The target is the antibiotic biosynthesis monooxygenase of an unclassified Shewanella.

Target sequence: MNKVTLTGYILVPEAELKAVIEALKVHSQLTKQEPGCLSFSVTQDASNPFKFYVSETFKNQQAFDHHQQRTSHSNWALVSKNVSRHYQFNSLIKD

Starting antibody Fv, with heavy chain (HC) and light chain (LC) each numbered sequentially: VH: QVQLVQSGAEVKKPGASVKVSCKASGYTFTDDDIHWVRQAPGQRPEWMGWIDPDDGETKYSQKFQDRVNLTRDTSASTVFMELINLRFEDTAIYYCIRETERGPWGQGTLVTVSS VL: EIVLTQSPLSLPVTLGQPASISCRSSQDLGDSDDYGGVNWFQQRPGQSPRRLIYKNSERVSGVPDRFSGSGSGTDFTLRISRVEAEDIGVYYCMQKGYAPYTFGQGTRLEIK

Folding the sequences together gives this model.
């Protein structure tokens, strides 16, 4: 059983900050409601208001694929199209 | 041959807790999630949460999150559902369910909350 | 929380005739088959529910082929092509695209 973890941050264009913040609320709510989502966290950097730290964990690859499919058709995909993403994936969490 | 066998009916007072067991047999216990659903008399079923018996990860309905705890004992192929701070409206039949298309559902455990 | 609305809530049917049960979701459930979709359950009096349909339209092995499911998005249907006496009971739709999983109100099928 291989959990999928996504960590990193996004950089939001200055002109789009307000729209992205509002869309993140809905995106976070919907992601947490996914049956295979174990955790989801997006936190604005204390010093840089345009930087948001992202940490997400999914039960397995199928749960992550479901999340990606839902997200790609969502309002979040539209609002976040100019956000730059700096992520690291880990699909194996074993000693 | 696949079976989920639950512990027997319980009568509890308001404010008490109940712990229902669900013993699995006929398949590899750690392969599939176990869900818990309850059904009050004459009402639709209500989902409470799931547990992955392989690693003990859980996901709870927000309605029950503060009062339900799902655990497992892999050596006994058994899942447990504990519900604390019982209320009269918690009177229901509680079912464990194997997460496959065929199930099965357990036979159900009637929990009656009465003063 | 996603609300599923079934219609009708009471369905008297003549033996051998078709029956159709509608389930409407308050929110688009998408087309995901892996972690989503609508399930249909039958609950006979005094028994635990049994699954008939999963992933909107997939029949569980051992369920008679007179049962079928269809739909996507917000509208889903369970159809029984020829009702038999053993089909008496309450039918529920359930969505699993979003936690908490939620059930419809149930449709009581009776032979008239």
């Amino acid at each position: 059983m291989n959990k999928v973890t996504l960590t990193g941050y996004i950089l939001v264009p200055e002109a789009e900050l307000k729209a992205v913040i509002e869309a993140l609320k809905v995106h976070s709510q919907l992601t947490k409601q996914e049956p295979g989502c174990l955790s989801f966290s997006v936190t604005q950097d204390a010093s840089n208001p345009f930087k948001f730290y992202v940490s997400e964990t999914f039960k397995n690859q199928q749960a992550f694929d479901h999340h990606q499919q839902r997200t790609s058709h969502s309002n979040w995909a539209l609002v976040s199209k100019n956000v730059s993403r700096h992520y690291q994936f880990n699909s194996l969490i074993k000693d | 041959q696949v079976q989920l066998v639950q512990s027997g009916a319980e009568v509890k007072k308001p404010g008490a807790s109940v712990k229902v067991s669900c013993k699995a047999s006929g398949y590899t216990f750690t392969d599939d999630d176990i869900h818990w659903v309850r059904q009050a008399p004459g009402q639709r079923p209500e989902w409470m949460g799931w547990i992955d018996p392989d690693d003990g990860e859980t996901k709870y309905s927000q309605k029950f999150q503060d009062r339900v705890n799902l655990t497992r004992d892999t050596s006994a192929s058994t899942v447990f559902m504990e519900l604390i701070n019982l209320r009269f409206e918690d009177t229901a039949i509680y079912y464990c369910i194997r997460e496959t298309e065929r199930g099965p559902w357990g036979q159900g455990t009637l929990v009656t909350v009465s003063s | 929380e996603i609300v599923l609305t079934q219609s009708p809530l009471s369905l008297p049917v003549t033996l051998g005739q078709p029956a159709s049960i509608s389930c409407r979701s308050s929110q688009d459930l998408g087309d995901s088959d892996d972690y989503g979709g609508v399930n249909w359950f039958q609950q006979r009096p005094g028994q635990s529910p049994r699954r008939l349909i999963y992933k909107n339209s997939e029949r569980v092995s051992g369920v008679p082929d007179r049962f079928s499911g269809s739909g996507s998005g917000t509208d889903f249907t369970l159809r029984i092509s020829r009702v038999e006496a053993e089909d008496i009971g309450v039918y529920y739709c359930m969505q699993k695209g979003y936690a908490p999983y939620t059930f419809g109100q149930g449709t009581r099928l009776e032979i008239k």

All structures and outcomes described here are model predictions rather than experimental results.

## Design 1: LC G97F

LC G97F, in CDR-L3, ranks about level with the starting design, which remains the baseline. Glycine only grazes target Q33, E34, P35 and H66, and phenylalanine grazes the same patch except for Q33. The ring seems to fit without finding anything to grip.

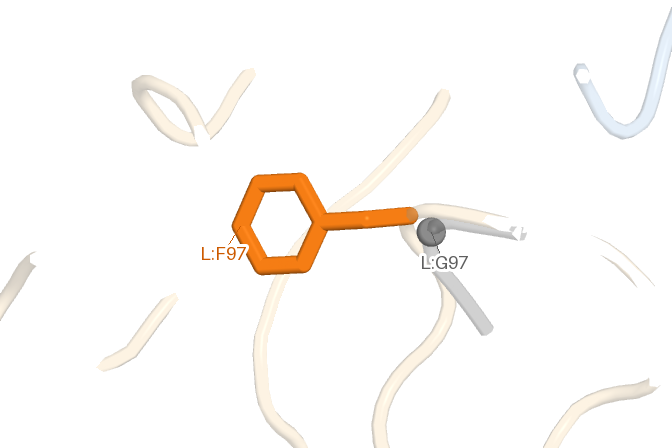
LC G97F, with the old side chain gray and the new one orange; target residues, blue in these close-ups, are too distant to appear here. Here and below, any dashes link polar atoms that lie close in one sampled model; a bond that most other predictions lack is treated as absent in the text.

## Design 2: LC Y98K

The neighboring substitution, LC Y98K, underperforms in silico and is dropped. Tyrosine rests against Q33 and R70, both in target helices, whereas the lysine design has no reliable pose. Losing a flat ring and bringing a positive charge near target R70 are both plausible causes.

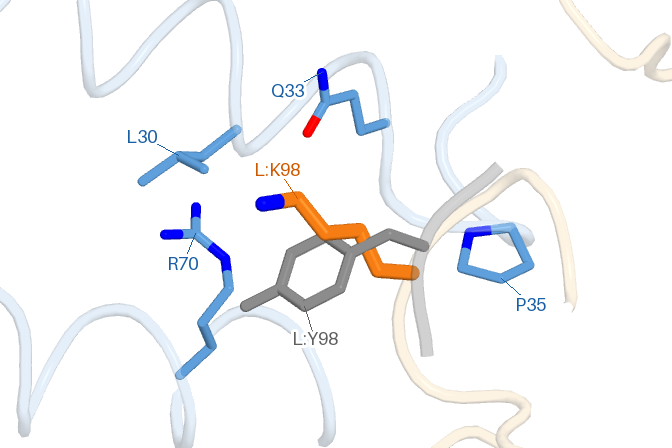
LC Y98K with target L30, Q33, P35 and R70.

## Design 3: LC Y98W

LC Y98W is predicted to bind better and becomes the baseline. Tryptophan keeps tyrosine's contacts with target Q33 and R70 and also reaches L30, suggesting that the larger ring covers more nonpolar surface. Elsewhere, HC D55 gains a salt bridge to target K94, while LC Y35 loses its hydrogen bond to target N60.

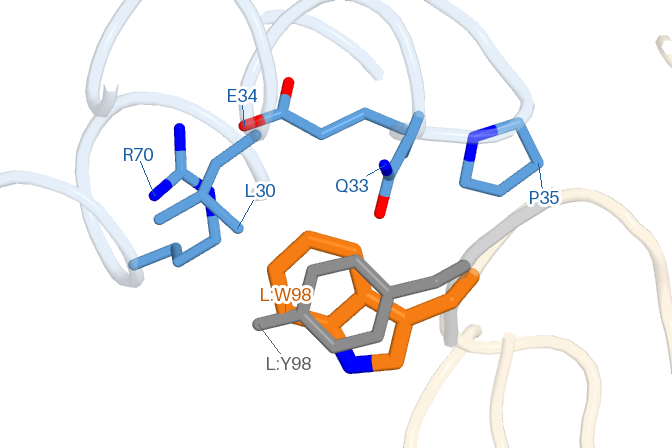
LC Y98W with target L30, Q33, E34, P35 and R70.

## Design 4: LC Y35I and A99S

Together, LC Y35I in CDR-L1 and LC A99S in CDR-L3 rank worse, so neither is kept. Isoleucine retains tyrosine's packing against target P35, A63 and H66 and adds Q62, which LC D34 now also meets. Serine preserves alanine's main-chain hydrogen bond to target Q33 and packs against that residue too. These contacts do not explain the decline.

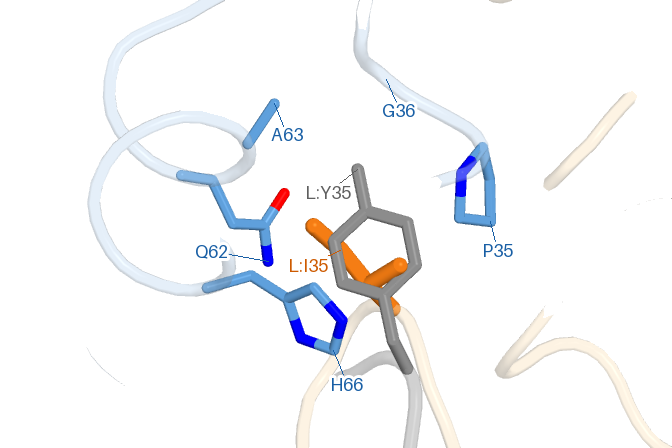
LC Y35I with target P35, G36, Q62, A63 and H66.

## Design 5: HC D54G and LC G97L

Combining HC D54G in CDR-H2 with LC G97L outperforms the baseline in silico, and both substitutions carry forward. The aspartate only brushes target K94, and its glycine replacement makes no lasting contact. At LC 97, leucine skims target P35 and H66 just as glycine does. An effect on loop shape is possible, but the contacts show no reason for the gain and credit neither substitution.

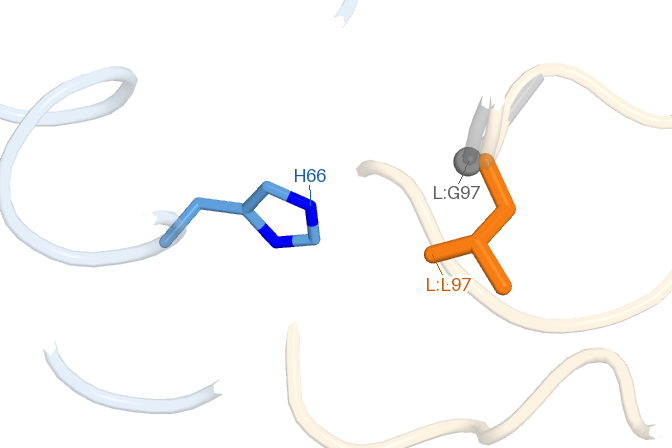
LC G97L with target H66.

## Design 6: HC D33S and LC A99D

HC D33S in CDR-H1, paired with LC A99D, is predicted to bind far worse and is discarded. In the baseline, HC D33 forms a salt bridge with target K59, and LC A99 bonds to the backbone of target Q33. The new design cannot be placed with confidence. Serine removes the charge partnering target K59, while the new aspartate may be repelled by target E34; either could be responsible.

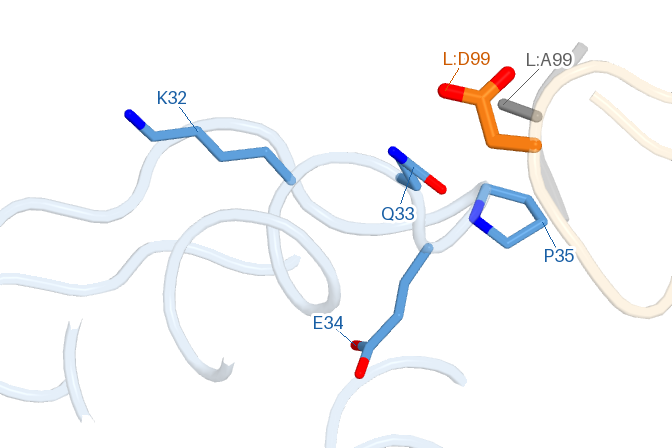
LC A99D laid onto the baseline's pose, with target K32, Q33, E34 and P35.

## Design 7: HC D31E and LC Y35D

With HC D31E and LC Y35D, the design ranks far worse, and the baseline stands. HC 31, in CDR-H1, gives up only a glancing contact with target M1. LC 35 loses all its packing against target P35, A63 and H66, and a salt bridge between HC D55 and target K3 also disappears. A short, charged side chain probably covers the tyrosine's patch poorly, although that substitution is not tested alone.

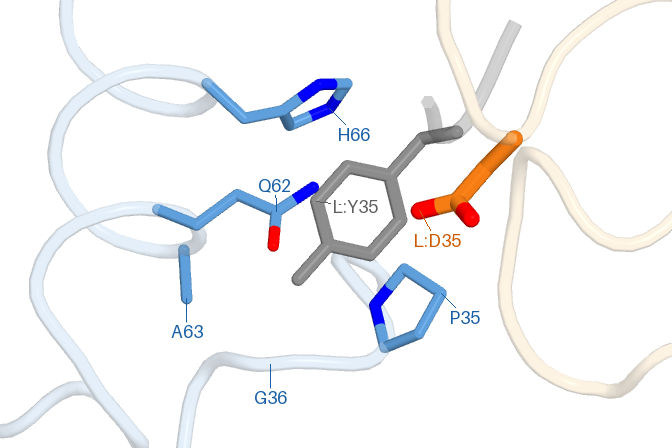
LC Y35D with target P35, G36, Q62, A63 and H66.

## Design 8: LC L97Y and A99L

LC L97Y and LC A99L are jointly predicted to stabilize the complex, giving a new baseline. Position 97 stays peripheral, with tyrosine just reaching target P35. Leucine at 99 keeps the main-chain bond to target Q33 and adds packing against Q33, E34 and P35, where a helix runs into a loop. That extra coverage is a plausible source of the gain, though the pair cannot be separated.

Nearby, LC S32 and D34 gain hydrogen bonds to target H66, and LC Y35 settles against target G36. HC W50 and K59 lose their bonds to the backbone of target P35 and E34, respectively, and HC E57 stops packing against target K3.

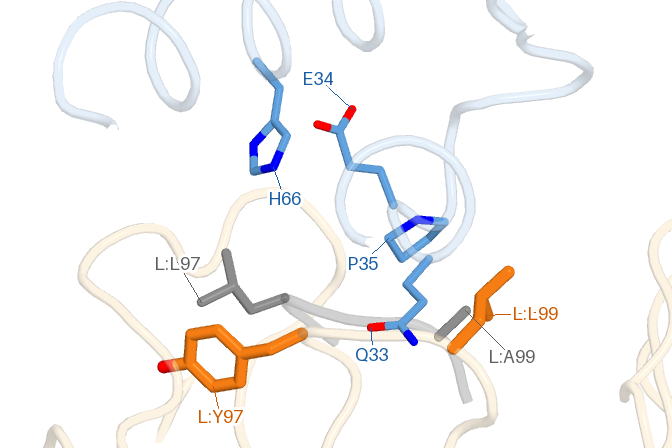
LC A99L and L97Y with target Q33, E34, P35 and H66.

## Design 9: HC D52A and LC Y101N

The design carrying HC D52A and LC Y101N underperforms in silico and is set aside. HC D52, in CDR-H2, forms salt bridges with target K59 and K94, while LC Y101, in CDR-L3, lies against target P35. Neither replacement holds a steady contact. Charge pairing and ring-on-proline packing vanish together, so their separate worth is unknown.

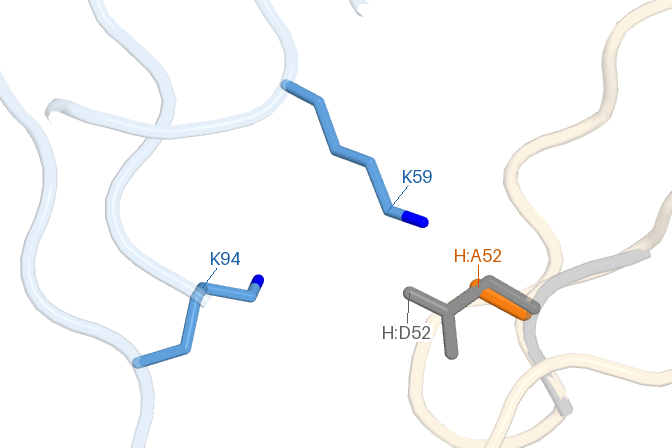
HC D52A with target K59 and K94.

## Design 10: LC L99R

LC L99R is predicted to bind worse, so leucine stays. Arginine keeps the main-chain bond to target Q33 and the packing on E34 and P35, stops packing on Q33, and adds hydrogen bonds to the backbone of target K32, E34, P35 and C37.

Meanwhile, HC K59 shifts its bond from target C37 to L38, and LC D33 replaces LC S32 and D34 as the partner of target H66. The new bonds may not repay the cost of burying a charge and rearranging these neighbors.

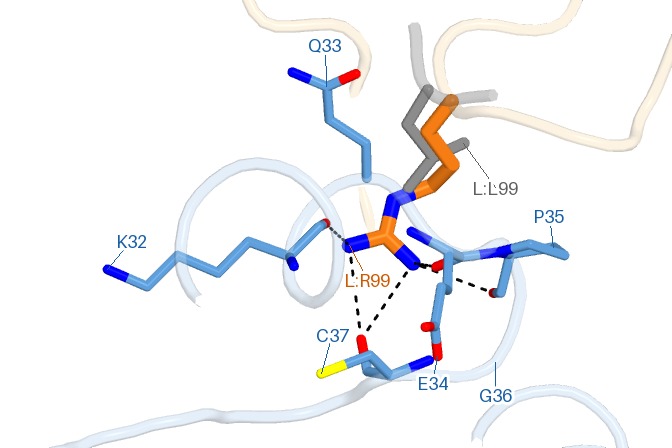
LC L99R with target K32, Q33, E34, P35, G36 and C37.

## Design 11: HC D33K and LC Y35R

HC D33K together with LC Y35R ranks far worse, and both are dropped. The baseline aspartate pairs with target K59, while the tyrosine covers target P35, G36 and H66 and bonds to the G36 backbone. No dependable pose emerges after the substitutions. Lysine facing lysine should be repulsive, but losing the aromatic ring may contribute as well.

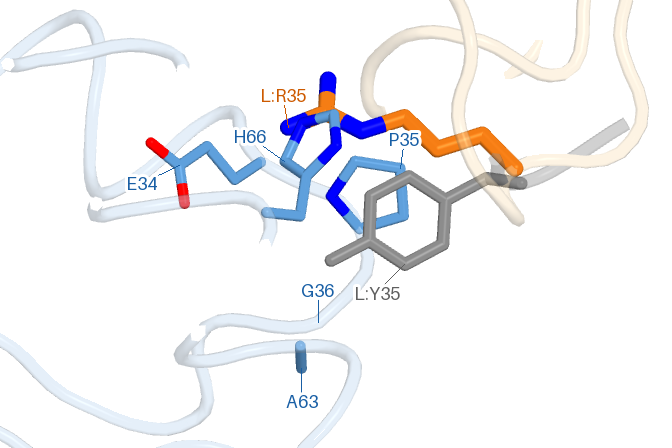
LC Y35R laid onto the baseline's pose, with target E34, P35, G36, A63 and H66.

## Design 12: HC D55M

On its own, HC D55M in CDR-H2 is predicted to destabilize the complex and is not adopted. A salt bridge to K3, on a target strand, gives way to methionine packing against target K94. This lysine-rich patch appears to favor a complementary charge over nonpolar contact.

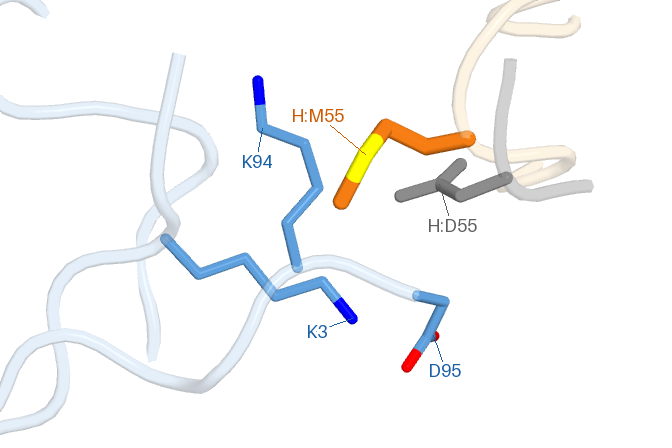
HC D55M with target K3, K94 and D95.

## Design 13: HC D33Y

HC D33Y underperforms by a wide margin in silico, leaving the baseline unchanged. Tyrosine cannot form aspartate's salt bridge to target K59, and the predicted pose becomes uncertain. This single substitution shows that the position matters in itself. Serine and lysine also lose the pose in their paired designs, which points to the missing negative charge more than to bulk.

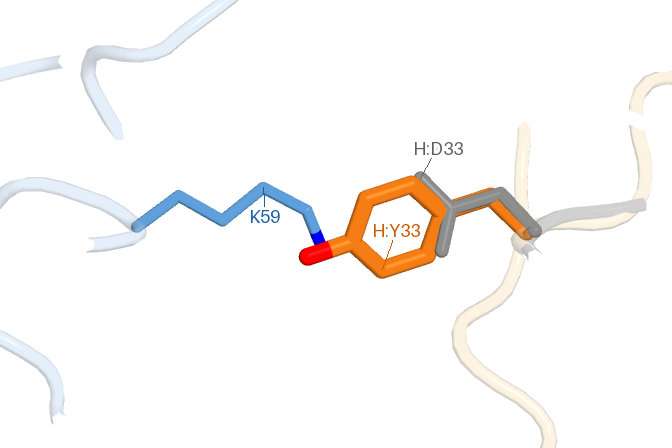
HC D33Y laid onto the baseline's pose, with target K59.

## Design 14: HC K59I and LC W98N

Pairing HC K59I in CDR-H2 with LC W98N gives far worse predicted binding, and neither carries forward. Isoleucine cannot reproduce lysine's hydrogen bond to the backbone of target C37. Asparagine trades tryptophan's packing on target L30, Q33 and R70 for faint contact with Q33 and P35.

HC W50 also leaves target L38, and LC S32 and D34 release target H66. New contacts from LC Y35 to target Q62 and A63, and from LC Y97 to target H66, apparently do not compensate.

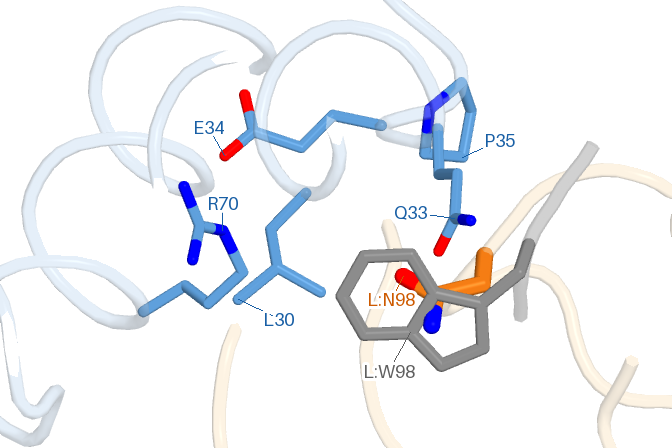
LC W98N with target L30, Q33, E34, P35 and R70.

## Design 15: HC K59F and LC W98Y

HC K59F with LC W98Y ranks far below the baseline and is discarded. Phenylalanine forfeits the bond to target C37 and merely brushes target K32. The restored tyrosine packs only against target Q33, giving up L30 and R70, and LC L99 loses its packing on target E34. Design 3 suggests that removing tryptophan explains some of the decline, but its share is unknown.

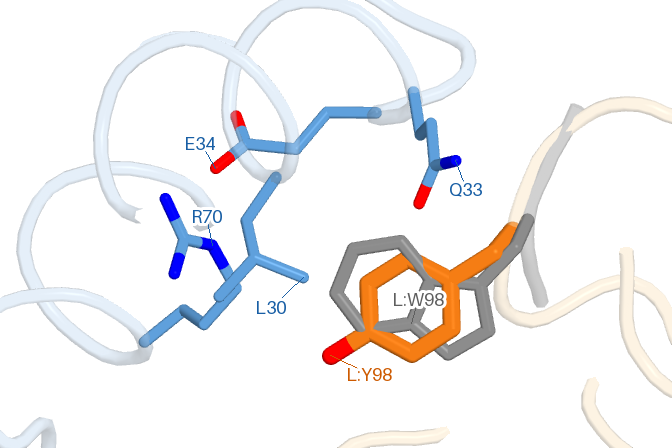
LC W98Y with target L30, Q33, E34 and R70.

## Design 16: HC K59R and LC Y97R

HC K59R and LC Y97R together are predicted to destabilize the complex greatly, so the baseline holds. The HC arginine keeps the bond to the backbone of target C37 and adds one to K32. The LC arginine skims target Q33, P35, H66 and R70, where tyrosine grazes only P35. LC Y35 gains packing on target A63, while LC D34 loses its bond to target H66.

These contacts hardly account for so large a drop. Repulsion from target R70 and a poor fit of arginine at HC 59 are both possible.

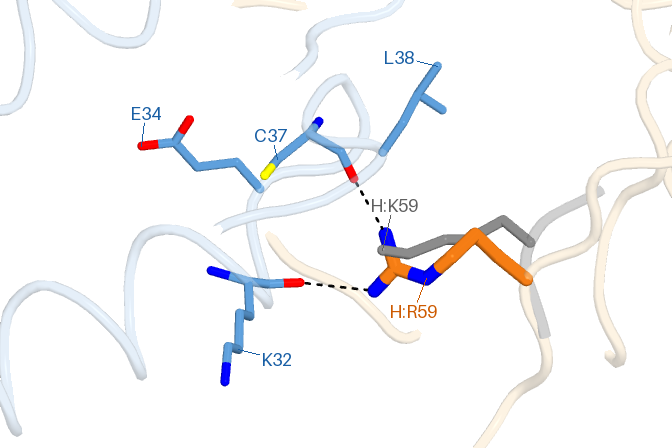
HC K59R with target K32, E34, C37 and L38.

## The resulting design

Design 8 is the best overall, carrying HC D54G and LC G97Y, Y98W and A99L relative to the start. It ranks far better than the starting design and has a confidently predicted interface.

Final sequence: VH: QVQLVQSGAEVKKPGASVKVSCKASGYTFTDDDIHWVRQAPGQRPEWMGWIDPGDGETKYSQKFQDRVNLTRDTSASTVFMELINLRFEDTAIYYCIRETERGPWGQGTLVTVSS VL: EIVLTQSPLSLPVTLGQPASISCRSSQDLGDSDDYGGVNWFQQRPGQSPRRLIYKNSERVSGVPDRFSGSGSGTDFTLRISRVEAEDIGVYYCMQKYWLPYTFGQGTRLEIK

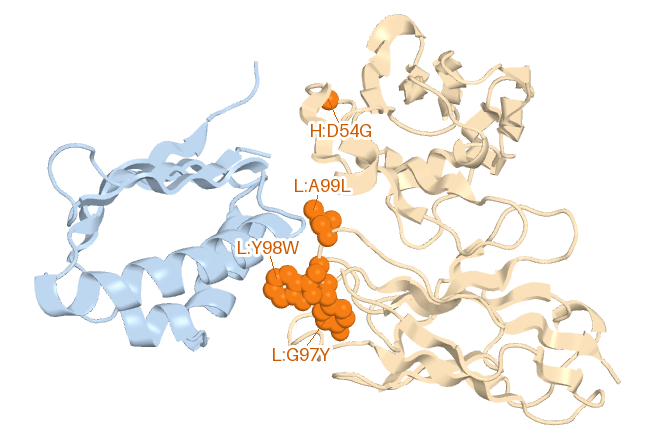
The final complex, with the target pale blue, the binder pale orange and side chains that differ from the start as orange spheres.

## What the target favors

The predictions favor acidic HC side chains facing the target's lysines: D33 against K59, D52 against K59 and K94, and D55 and E57 against K3. Single substitutions support the aspartates at HC 33 and 55, with the larger penalty at 33. HC W50 and E57 also cover target L38.

On the LC side, they favor aromatic and nonpolar packing. The clearest case is LC W98, spanning target L30, Q33 and R70. LC L99 covers target Q33 through P35 while keeping its main-chain bond, and LC Y35 and Y101 flank target P35. LC S32 and D34 supply hydrogen bonds to target H66, and HC K59 bonds to the backbone of target C37. Keeping LC Y35, LC Y101, HC D52 and HC K59 looks prudent, although that evidence comes only from paired substitutions.

LC 97 makes little contact and accommodates several uncharged side chains. The predictions argue against removing the HC's lysine-pairing acids, shrinking the ring at LC 98, or placing positive charge at LC 98 or 99, even when it adds hydrogen bonds.